Substitutions in a nanobody modelled against a probable 4-carboxymuconolactone decarboxylase

Target sequence: MEHINQFEKGLENRKKVLGASHVEKSWASADEFNRPMQKLVTEYCWGEIWGDDTLPFKTRSMLNLAMLTAMSQHHELAAHVKGALTNGVTKDEIRAVLMQASVYCGVPLALAAFRVASQAISAYEADAAKA

Starting nanobody sequence: QVQLVESGGGLVQAGGSLRLSCAASGFTFSSRTMWWYRQAPGKEREWVAAILSSGSSAWYADSVKGRFTISRDNAKNTVYLQMNSLKPEDTAVYYCNVSYSLRGLRLEEYWGQGTQVTVSA

In silico complex, binder last:
């Protein structure tokens, strides 16, 4: 039985969801202070958690949109909206997630998330039109 | 117990070359990404290069791209750093590094003792 390298599995998963250019740029710009956290996030979050196939990537993306909305983590929300689209989440499904968040987290949080999501969707579609 | 031993440092004139080695033991070397870092006097330690467990992919800090090449020999549990077109600003102690998460709960990092590289003008 081969042991799975969780860091390298995580690197692959992160590239698949957020894009290879995004991941490589993040690593190239990381400094001594934050690189250990990047290694941990890559191995634990993207390798162990995202690599557990109990939930498919599409489902995990939708869960992240709801959680990032609730925590007002807008930089991460923008990235994960684009990742969700790559994982096959539709614009209608993104709207449904944010509408549900409005009920459980509050309308002001959801309104902010809609603004972030609209901008990220537009950027994603613009990049896809250039490809 | 994890051990990393760097060697191959020394004094070299600008424009010259050196090849560093890092002999690894105490873990499954062939399953791990290996990293090179360096620390110049009075500066923070900075990342230099990394190579995947298979050797199939490598990436580099912008300051060394095109001059340095990382490679590995999984049969010898050794990672290498070929340094060409050396500049005085490459003067530093060079370290190899491995890290991995134990059950995703705690990051374990291991460092060698380092090897000095000095590049004279």
């Amino acid at each position: 039985m081969e042991h799975i390298n969780q860091f390298e599995k995580g690197l692959e998963n992160r590239k698949k969801v957020l894009g290879a250019s995004h991941v490589e740029k993040s690593w190239a710009s990381a400094d001594e202070f934050n690189r250990p956290m990047q290694k941990l996030v890559t191995e634990y979050c993207w390798g162990e958690i995202w690599g557990d196939d109990t939930l498919p990537f599409k489902t995990r993306s939708m869960l992240n949109l709801a959680m990032l909305t609730a925590m007002s983590q807008h930089h991460e929300l923008a990235a994960h909206v684009k990742g969700a689209l790559t994982n096959g989440v539709t614009k209608d499904e993104i709207r449904a997630v944010l509408m549900q968040a409005s009920v459980y987290c509050g309308v002001p949080l959801a309104l902010a998330a809609f603004r972030v999501a609209s901008q990220a969707i537009s950027a994603y579609e613009a990049d896809a039109a250039k490809a | 117990q994890v051990q990393l031993v760097e060697s191959g440092g020394g004094l070299v004139q600008a424009g010259g070359s050196l090849r560093l080695s890092c002999a690894a033991s105490g873990f499954t070397f062939s399953s791990r990404t290996m990293w090179w870092y360096r620390q110049a006097p009075g500066k923070e330690r900075e990342w230099v290069a990394a190579i995947l467990s298979s050797g199939s992919s490598a990436w580099y800090a912008d300051s060394v791209k095109g001059r340095f090449t990382i490679s590995r020999d999984n049969a010898k549990n050794t990672v290498y750093l070929q340094m060409n077109s050396l500049k005085p600003e490459d003067t530093a102690v060079y370290y190899c590094n491995v890290s991995y998460s134990l059950r995703g709960l705690r990051l374990e990092e291991y460092w060698g003792q380092g090897t000095q590289v000095t590049v004279s003008a």

The site comprised the target's N-terminal residues, a helical patch including Phe7, Glu8, Leu11 and Trp27, a loop bearing Glu32, and a helical stretch from Arg35 to Tyr44. All structures and binding changes were computational predictions, not observations. Residues were numbered sequentially along each chain, without an antibody numbering scheme. Each mutant was made from and compared with the reference, the best design up to that point.

The mutant with tyrosine in place of Trp59, in CDR2, was predicted to gain substantial affinity. Tryptophan had touched only target Leu11. Tyrosine also reached Lys15, Glu24 and Trp27 and hydrogen-bonded to Lys15, suggesting that a smaller ring with a polar tip suited this partly charged patch. It became the reference.

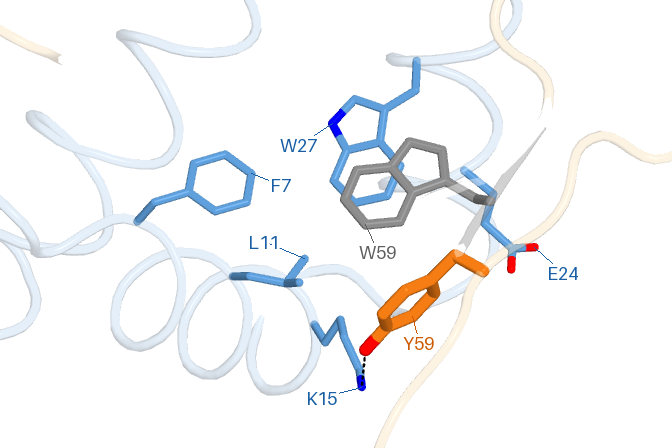
Tyrosine (orange) in place of Trp59 (gray), with target Phe7, Leu11, Lys15, Glu24 and Trp27 (blue). Each close-up shows one of several predicted models, with close polar atoms joined by dashes; some don't hold up in repeat predictions, and the text doesn't count them.

Tyrosine in place of Arg32, in CDR1, seemed neutral for predicted binding. Both side chains rested against target Asn5, so the positive charge appeared dispensable. The reference was unchanged.

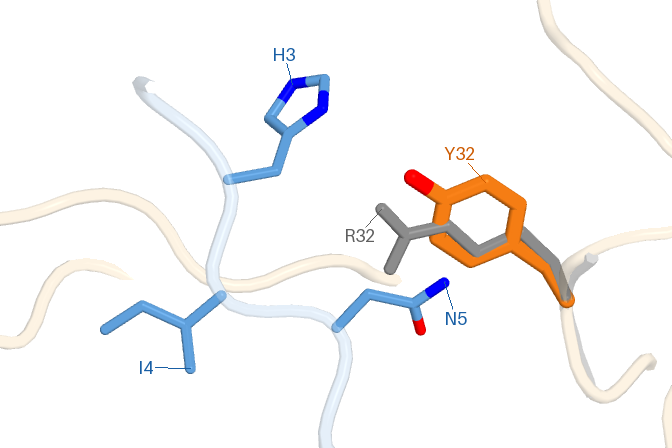
Tyrosine in place of Arg32, with target His3, Ile4 and Asn5.

With phenylalanine in place of Arg32, the modelled complex was likely looser. The ring touched target His3 and Ile4 as well as Asn5, but the nanobody shifted and its Arg45 lost a salt bridge to target Glu32. Since tyrosine was tolerated, the position may prefer a polar tip. Arginine stayed.

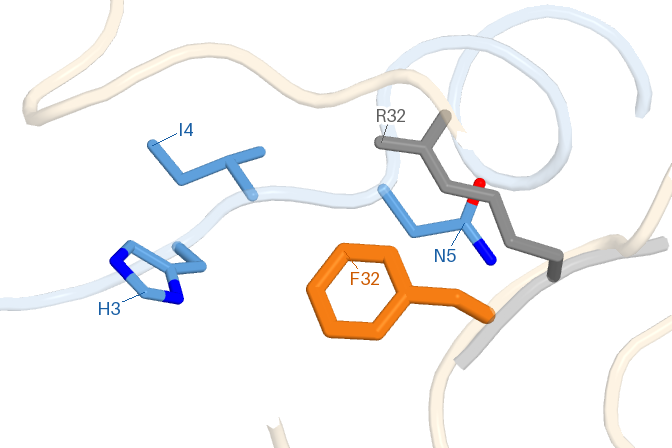
Phenylalanine in place of Arg32, with target His3, Ile4 and Asn5.

After isoleucine was put in place of Ser101, in CDR3, predicted binding deteriorated. Serine had hydrogen-bonded to target Glu43 and, backbone to backbone, to Ile4. Isoleucine lay against Leu40 and Glu43 but made neither bond, and neighbouring binder Leu102 lost its contacts. Branching close to the backbone may have disturbed the loop. Serine was retained.

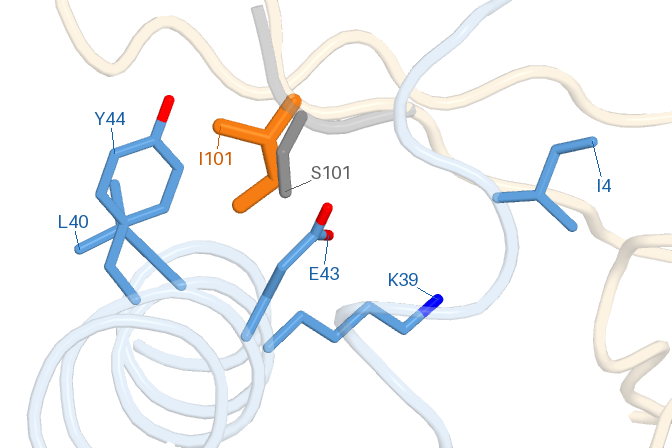
Isoleucine in place of Ser101, with target Ile4, Leu40, Glu43 and Tyr44.

The mutant with threonine in place of Glu109, in CDR3, was predicted to lose much affinity and was set aside. Glutamate had formed salt bridges with target Arg35 and Lys39, which a short, neutral side chain cannot replace. The mutant could not be placed reliably on the target.

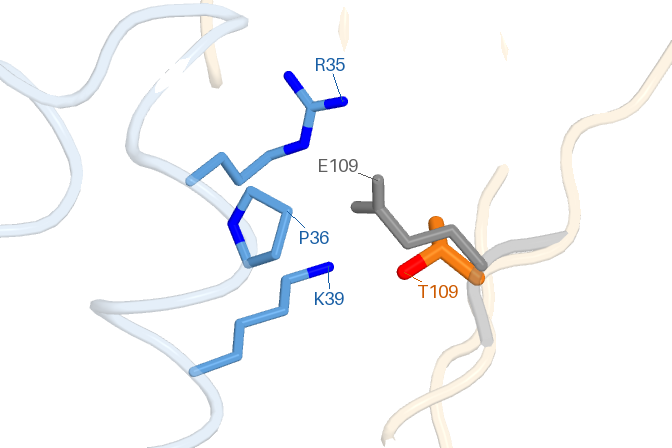
Threonine in place of Glu109, laid onto the reference pose, with target Arg35, Pro36 and Lys39.

Phenylalanine in place of Tyr59 seemed to hurt predicted binding. Without the hydroxyl, the hydrogen bond to target Lys15 disappeared, and the ring left Leu11 and Trp27 while meeting Val23. The hydroxyl probably helped to seat the ring. Tyrosine was kept.

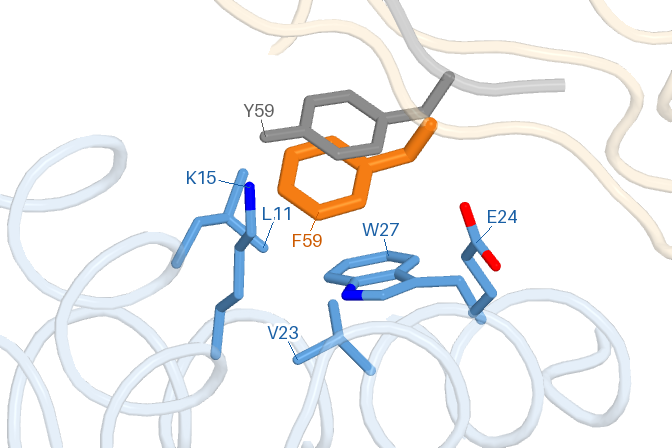
Phenylalanine in place of Tyr59, with target Leu11, Lys15, Val23, Glu24 and Trp27.

With arginine in place of Leu107, in CDR3, the modelled complex was likely much looser. Leucine had covered target Pro36, Lys39 and Leu40, whereas the mutant had no dependable binding geometry. A positive charge was presumably unwelcome on this largely nonpolar surface beside a lysine. Leucine stayed.

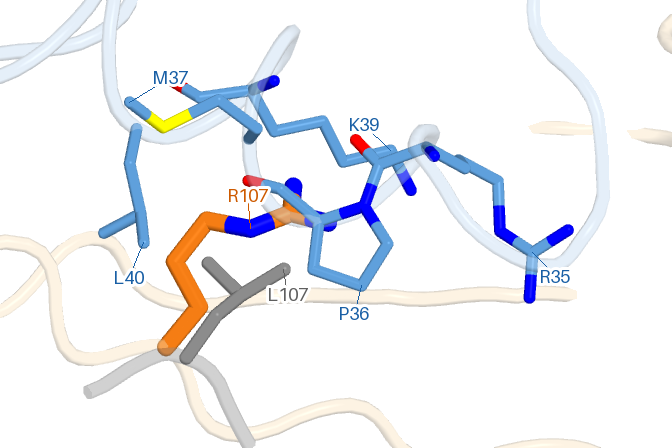
Arginine in place of Leu107, laid onto the reference pose, with target Arg35, Pro36, Lys39 and Leu40.

After tyrosine was put in place of Leu102, in CDR3, predicted binding improved. The residue kept its contact with target His3 and its backbone hydrogen bond to Tyr44, and now reached Met1 and Glu2. Adjacent binder Arg103 gained a salt bridge to target Glu48. The larger ring probably covered the N-terminus better, and this mutant became the reference.

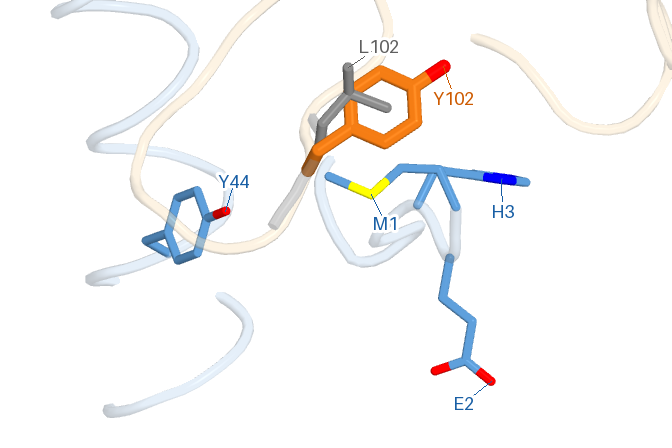
Tyrosine in place of Leu102, with target Met1, Glu2, His3 and Tyr44.

The mutant with aspartate in place of Arg32 and valine in place of Thr33, both in CDR1, was predicted to lose much affinity. Arginine's hydrogen bond to target Asn5 was lost, as were threonine's bonds to Glu8 and its contact with Phe7, and the nanobody shifted. Aspartate only grazed Glu8 and may have been repelled by it, although the two effects could not be separated. The pair was dropped.

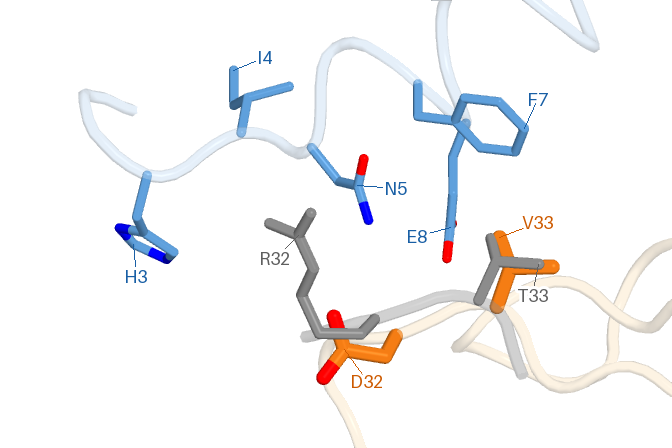
Aspartate in place of Arg32 and valine in place of Thr33, with target His3, Ile4, Asn5, Phe7 and Glu8.

Tyrosine in place of Leu52, in CDR2, seemed to hurt predicted binding severely. Leucine had sat against target Glu8, and no credible complex emerged with tyrosine, perhaps because the ring was too bulky beside this helix. Leucine was retained.

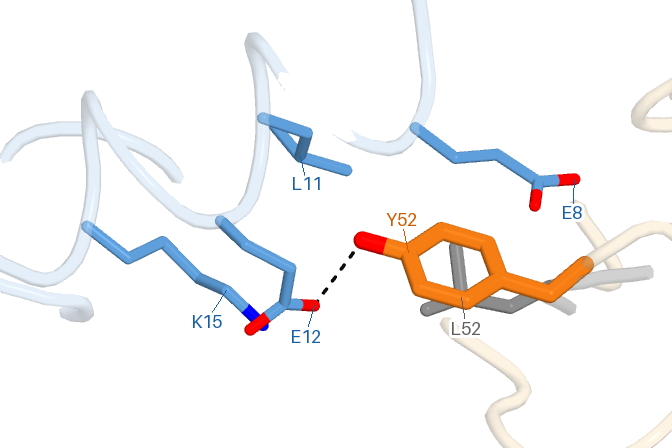
Tyrosine in place of Leu52, with target Glu8, Leu11, Glu12 and Lys15.

With threonine in place of Ser53, in CDR2, the modelled complex was likely much looser. Serine had hydrogen-bonded to target Glu8 through both backbone and side chain. The added methyl group may have crowded this arrangement, but the mutant's placement was too uncertain to tell. Serine stayed.

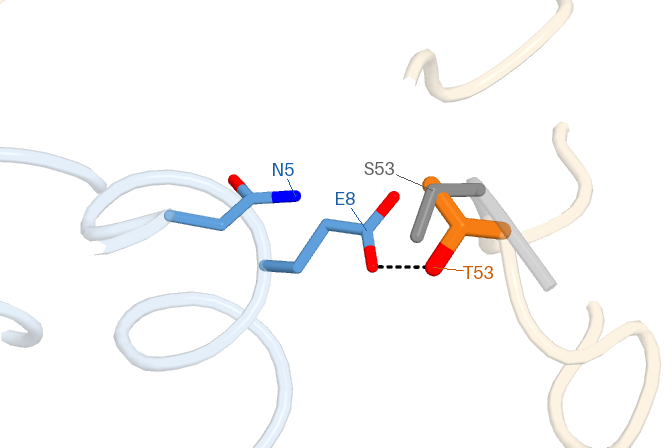
Threonine in place of Ser53, with target Asn5 and Glu8.

After valine was put in place of Thr33 and leucine in place of Ser101, predicted binding improved. Valine gave up the hydrogen bonds to target Glu8 but lay against Phe7 and Glu8. Leucine lost serine's bond to Glu43 but contacted Ile4, Leu40, Glu43 and Tyr44 and, unlike isoleucine, preserved the backbone bond to Ile4. Added nonpolar contact plausibly outweighed the lost bonds, though neither substitution could be credited alone. Both entered the reference.

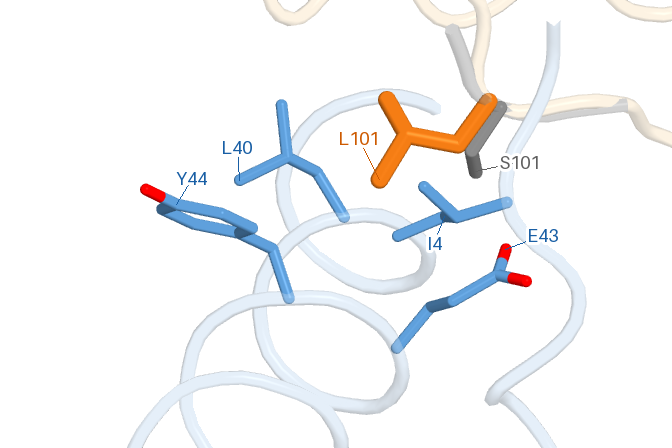
Leucine in place of Ser101, with target Ile4, Leu40, Glu43 and Tyr44.

The mutant with threonine in place of Ser53, made from this new reference, was predicted to lose affinity. This time the hydrogen bonds to target Glu8 survived and threonine pressed against that residue, while binder Val33 lost contact with it. Crowding was again possible, but the contacts did not clearly explain the loss. Serine was kept.

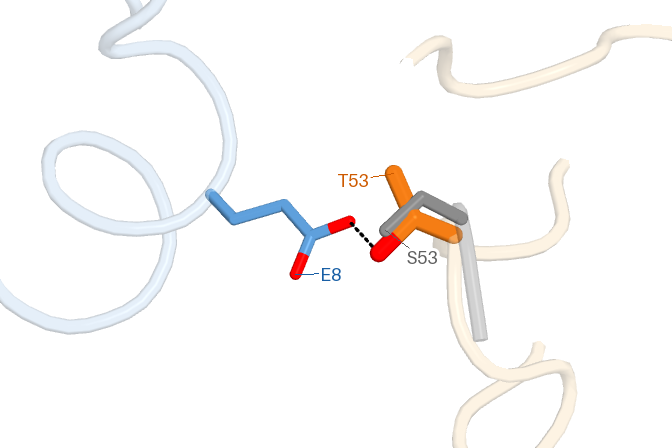
Threonine in place of Ser53, with target Glu8.

Phenylalanine in place of both Tyr59 and Leu101 seemed to hurt predicted binding severely, and no reliable complex was obtained. The first substitution removed the hydroxyl that bonded to target Lys15, and the second may have overfilled the space between Ile4, Leu40 and Tyr44. Their separate shares were unknown, and neither was kept.

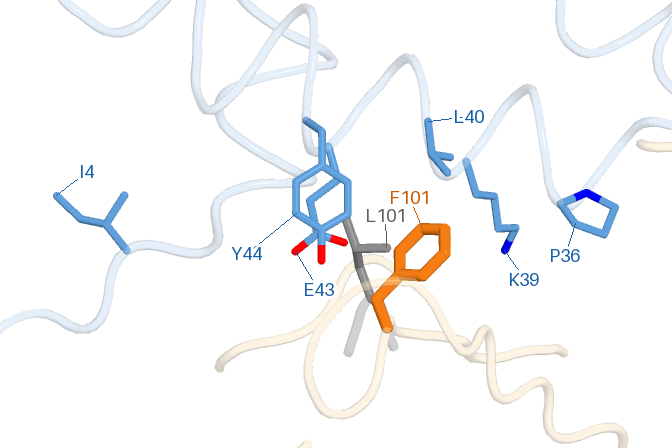
Phenylalanine in place of Leu101, with target Ile4, Leu40, Glu43 and Tyr44.

With phenylalanine in place of Tyr59 and proline in place of Leu105, in CDR3, the modelled complex was likely much looser. Phenylalanine still touched target Leu11 and Trp27 but lost Glu24 and the bond to Lys15. Proline, like leucine, met target Tyr44, though it may have constrained the loop. The missing hydroxyl probably explained part of the loss. The reference stood.

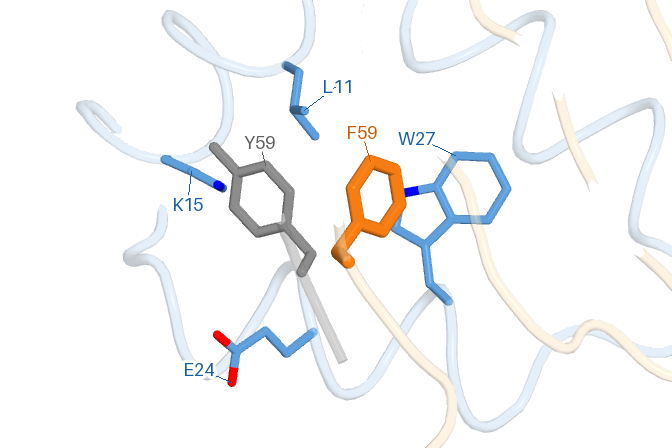
Phenylalanine in place of Tyr59, with target Leu11, Lys15, Glu24 and Trp27.

After aspartate was put in place of Glu109, predicted binding deteriorated sharply. The salt bridges to target Arg35 and Lys39 persisted, but packing against Arg35 was lost, and binder Arg45 let go of target Glu32. Charge alone therefore appeared insufficient, with glutamate's extra length also needed. Glutamate stayed.

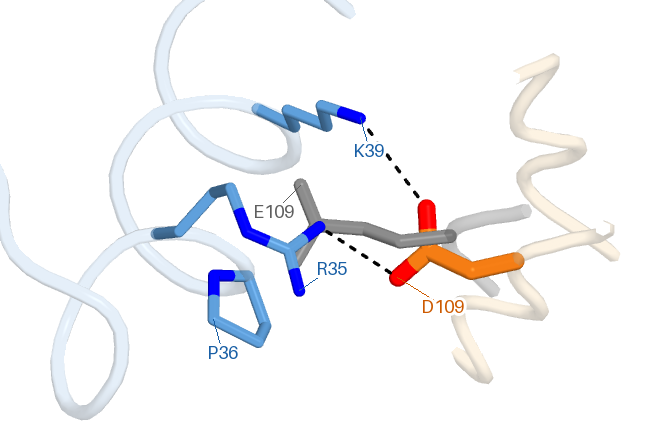
Aspartate in place of Glu109, with target Arg35, Pro36 and Lys39.

The mutant with tryptophan in place of Tyr59 was predicted to lose much affinity. The restored tryptophan touched target Phe7 and Leu11 but lost Glu24, Trp27 and the hydrogen bond to Lys15, consistent with the earlier preference for tyrosine. The reversion was not adopted.

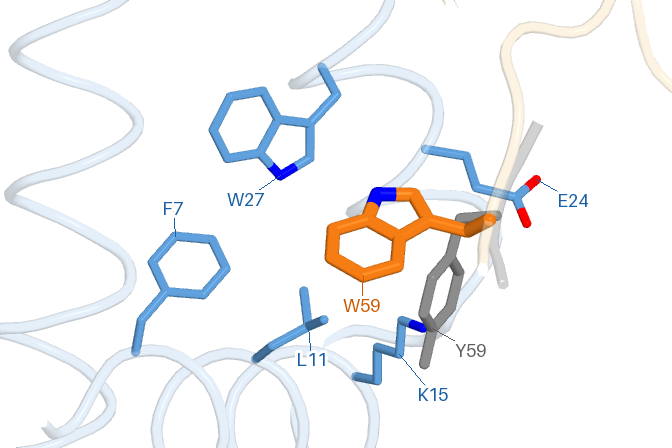
Tryptophan in place of Tyr59, with target Phe7, Leu11, Lys15, Glu24 and Trp27.

The best design overall thus carried Val33, Tyr59, Leu101 and Tyr102. Its interface was modelled with confidence, and it was predicted to bind far better than the starting nanobody.

Final nanobody sequence: QVQLVESGGGLVQAGGSLRLSCAASGFTFSSRVMWWYRQAPGKEREWVAAILSSGSSAYYADSVKGRFTISRDNAKNTVYLQMNSLKPEDTAVYYCNVSYLYRGLRLEEYWGQGTQVTVSA

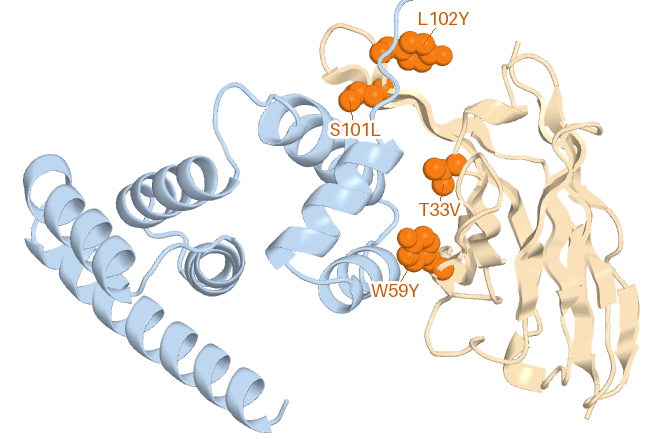
The final complex, with the target pale blue, the nanobody pale orange and the substituted side chains as orange spheres.

Taken together, the predictions favored tyrosine at binder position 59, with its ring against target Leu11 and Trp27 and its hydroxyl at Lys15, and a full-length glutamate at 109 facing Arg35 and Lys39. They favored Leu52 and a small Ser53 at target Glu8, nonpolar Leu107 over Pro36, and Tyr102 against the N-terminus. Leu101, with its backbone bonded to target Ile4, was favored together with Val33. Position 32 accepted arginine or tyrosine. The predictions argued against phenylalanine or tryptophan at 59, phenylalanine at 32, a bulky ring at 52, branching next to the backbone at 53 or 101, positive charge at 107, and shorter side chains at 109.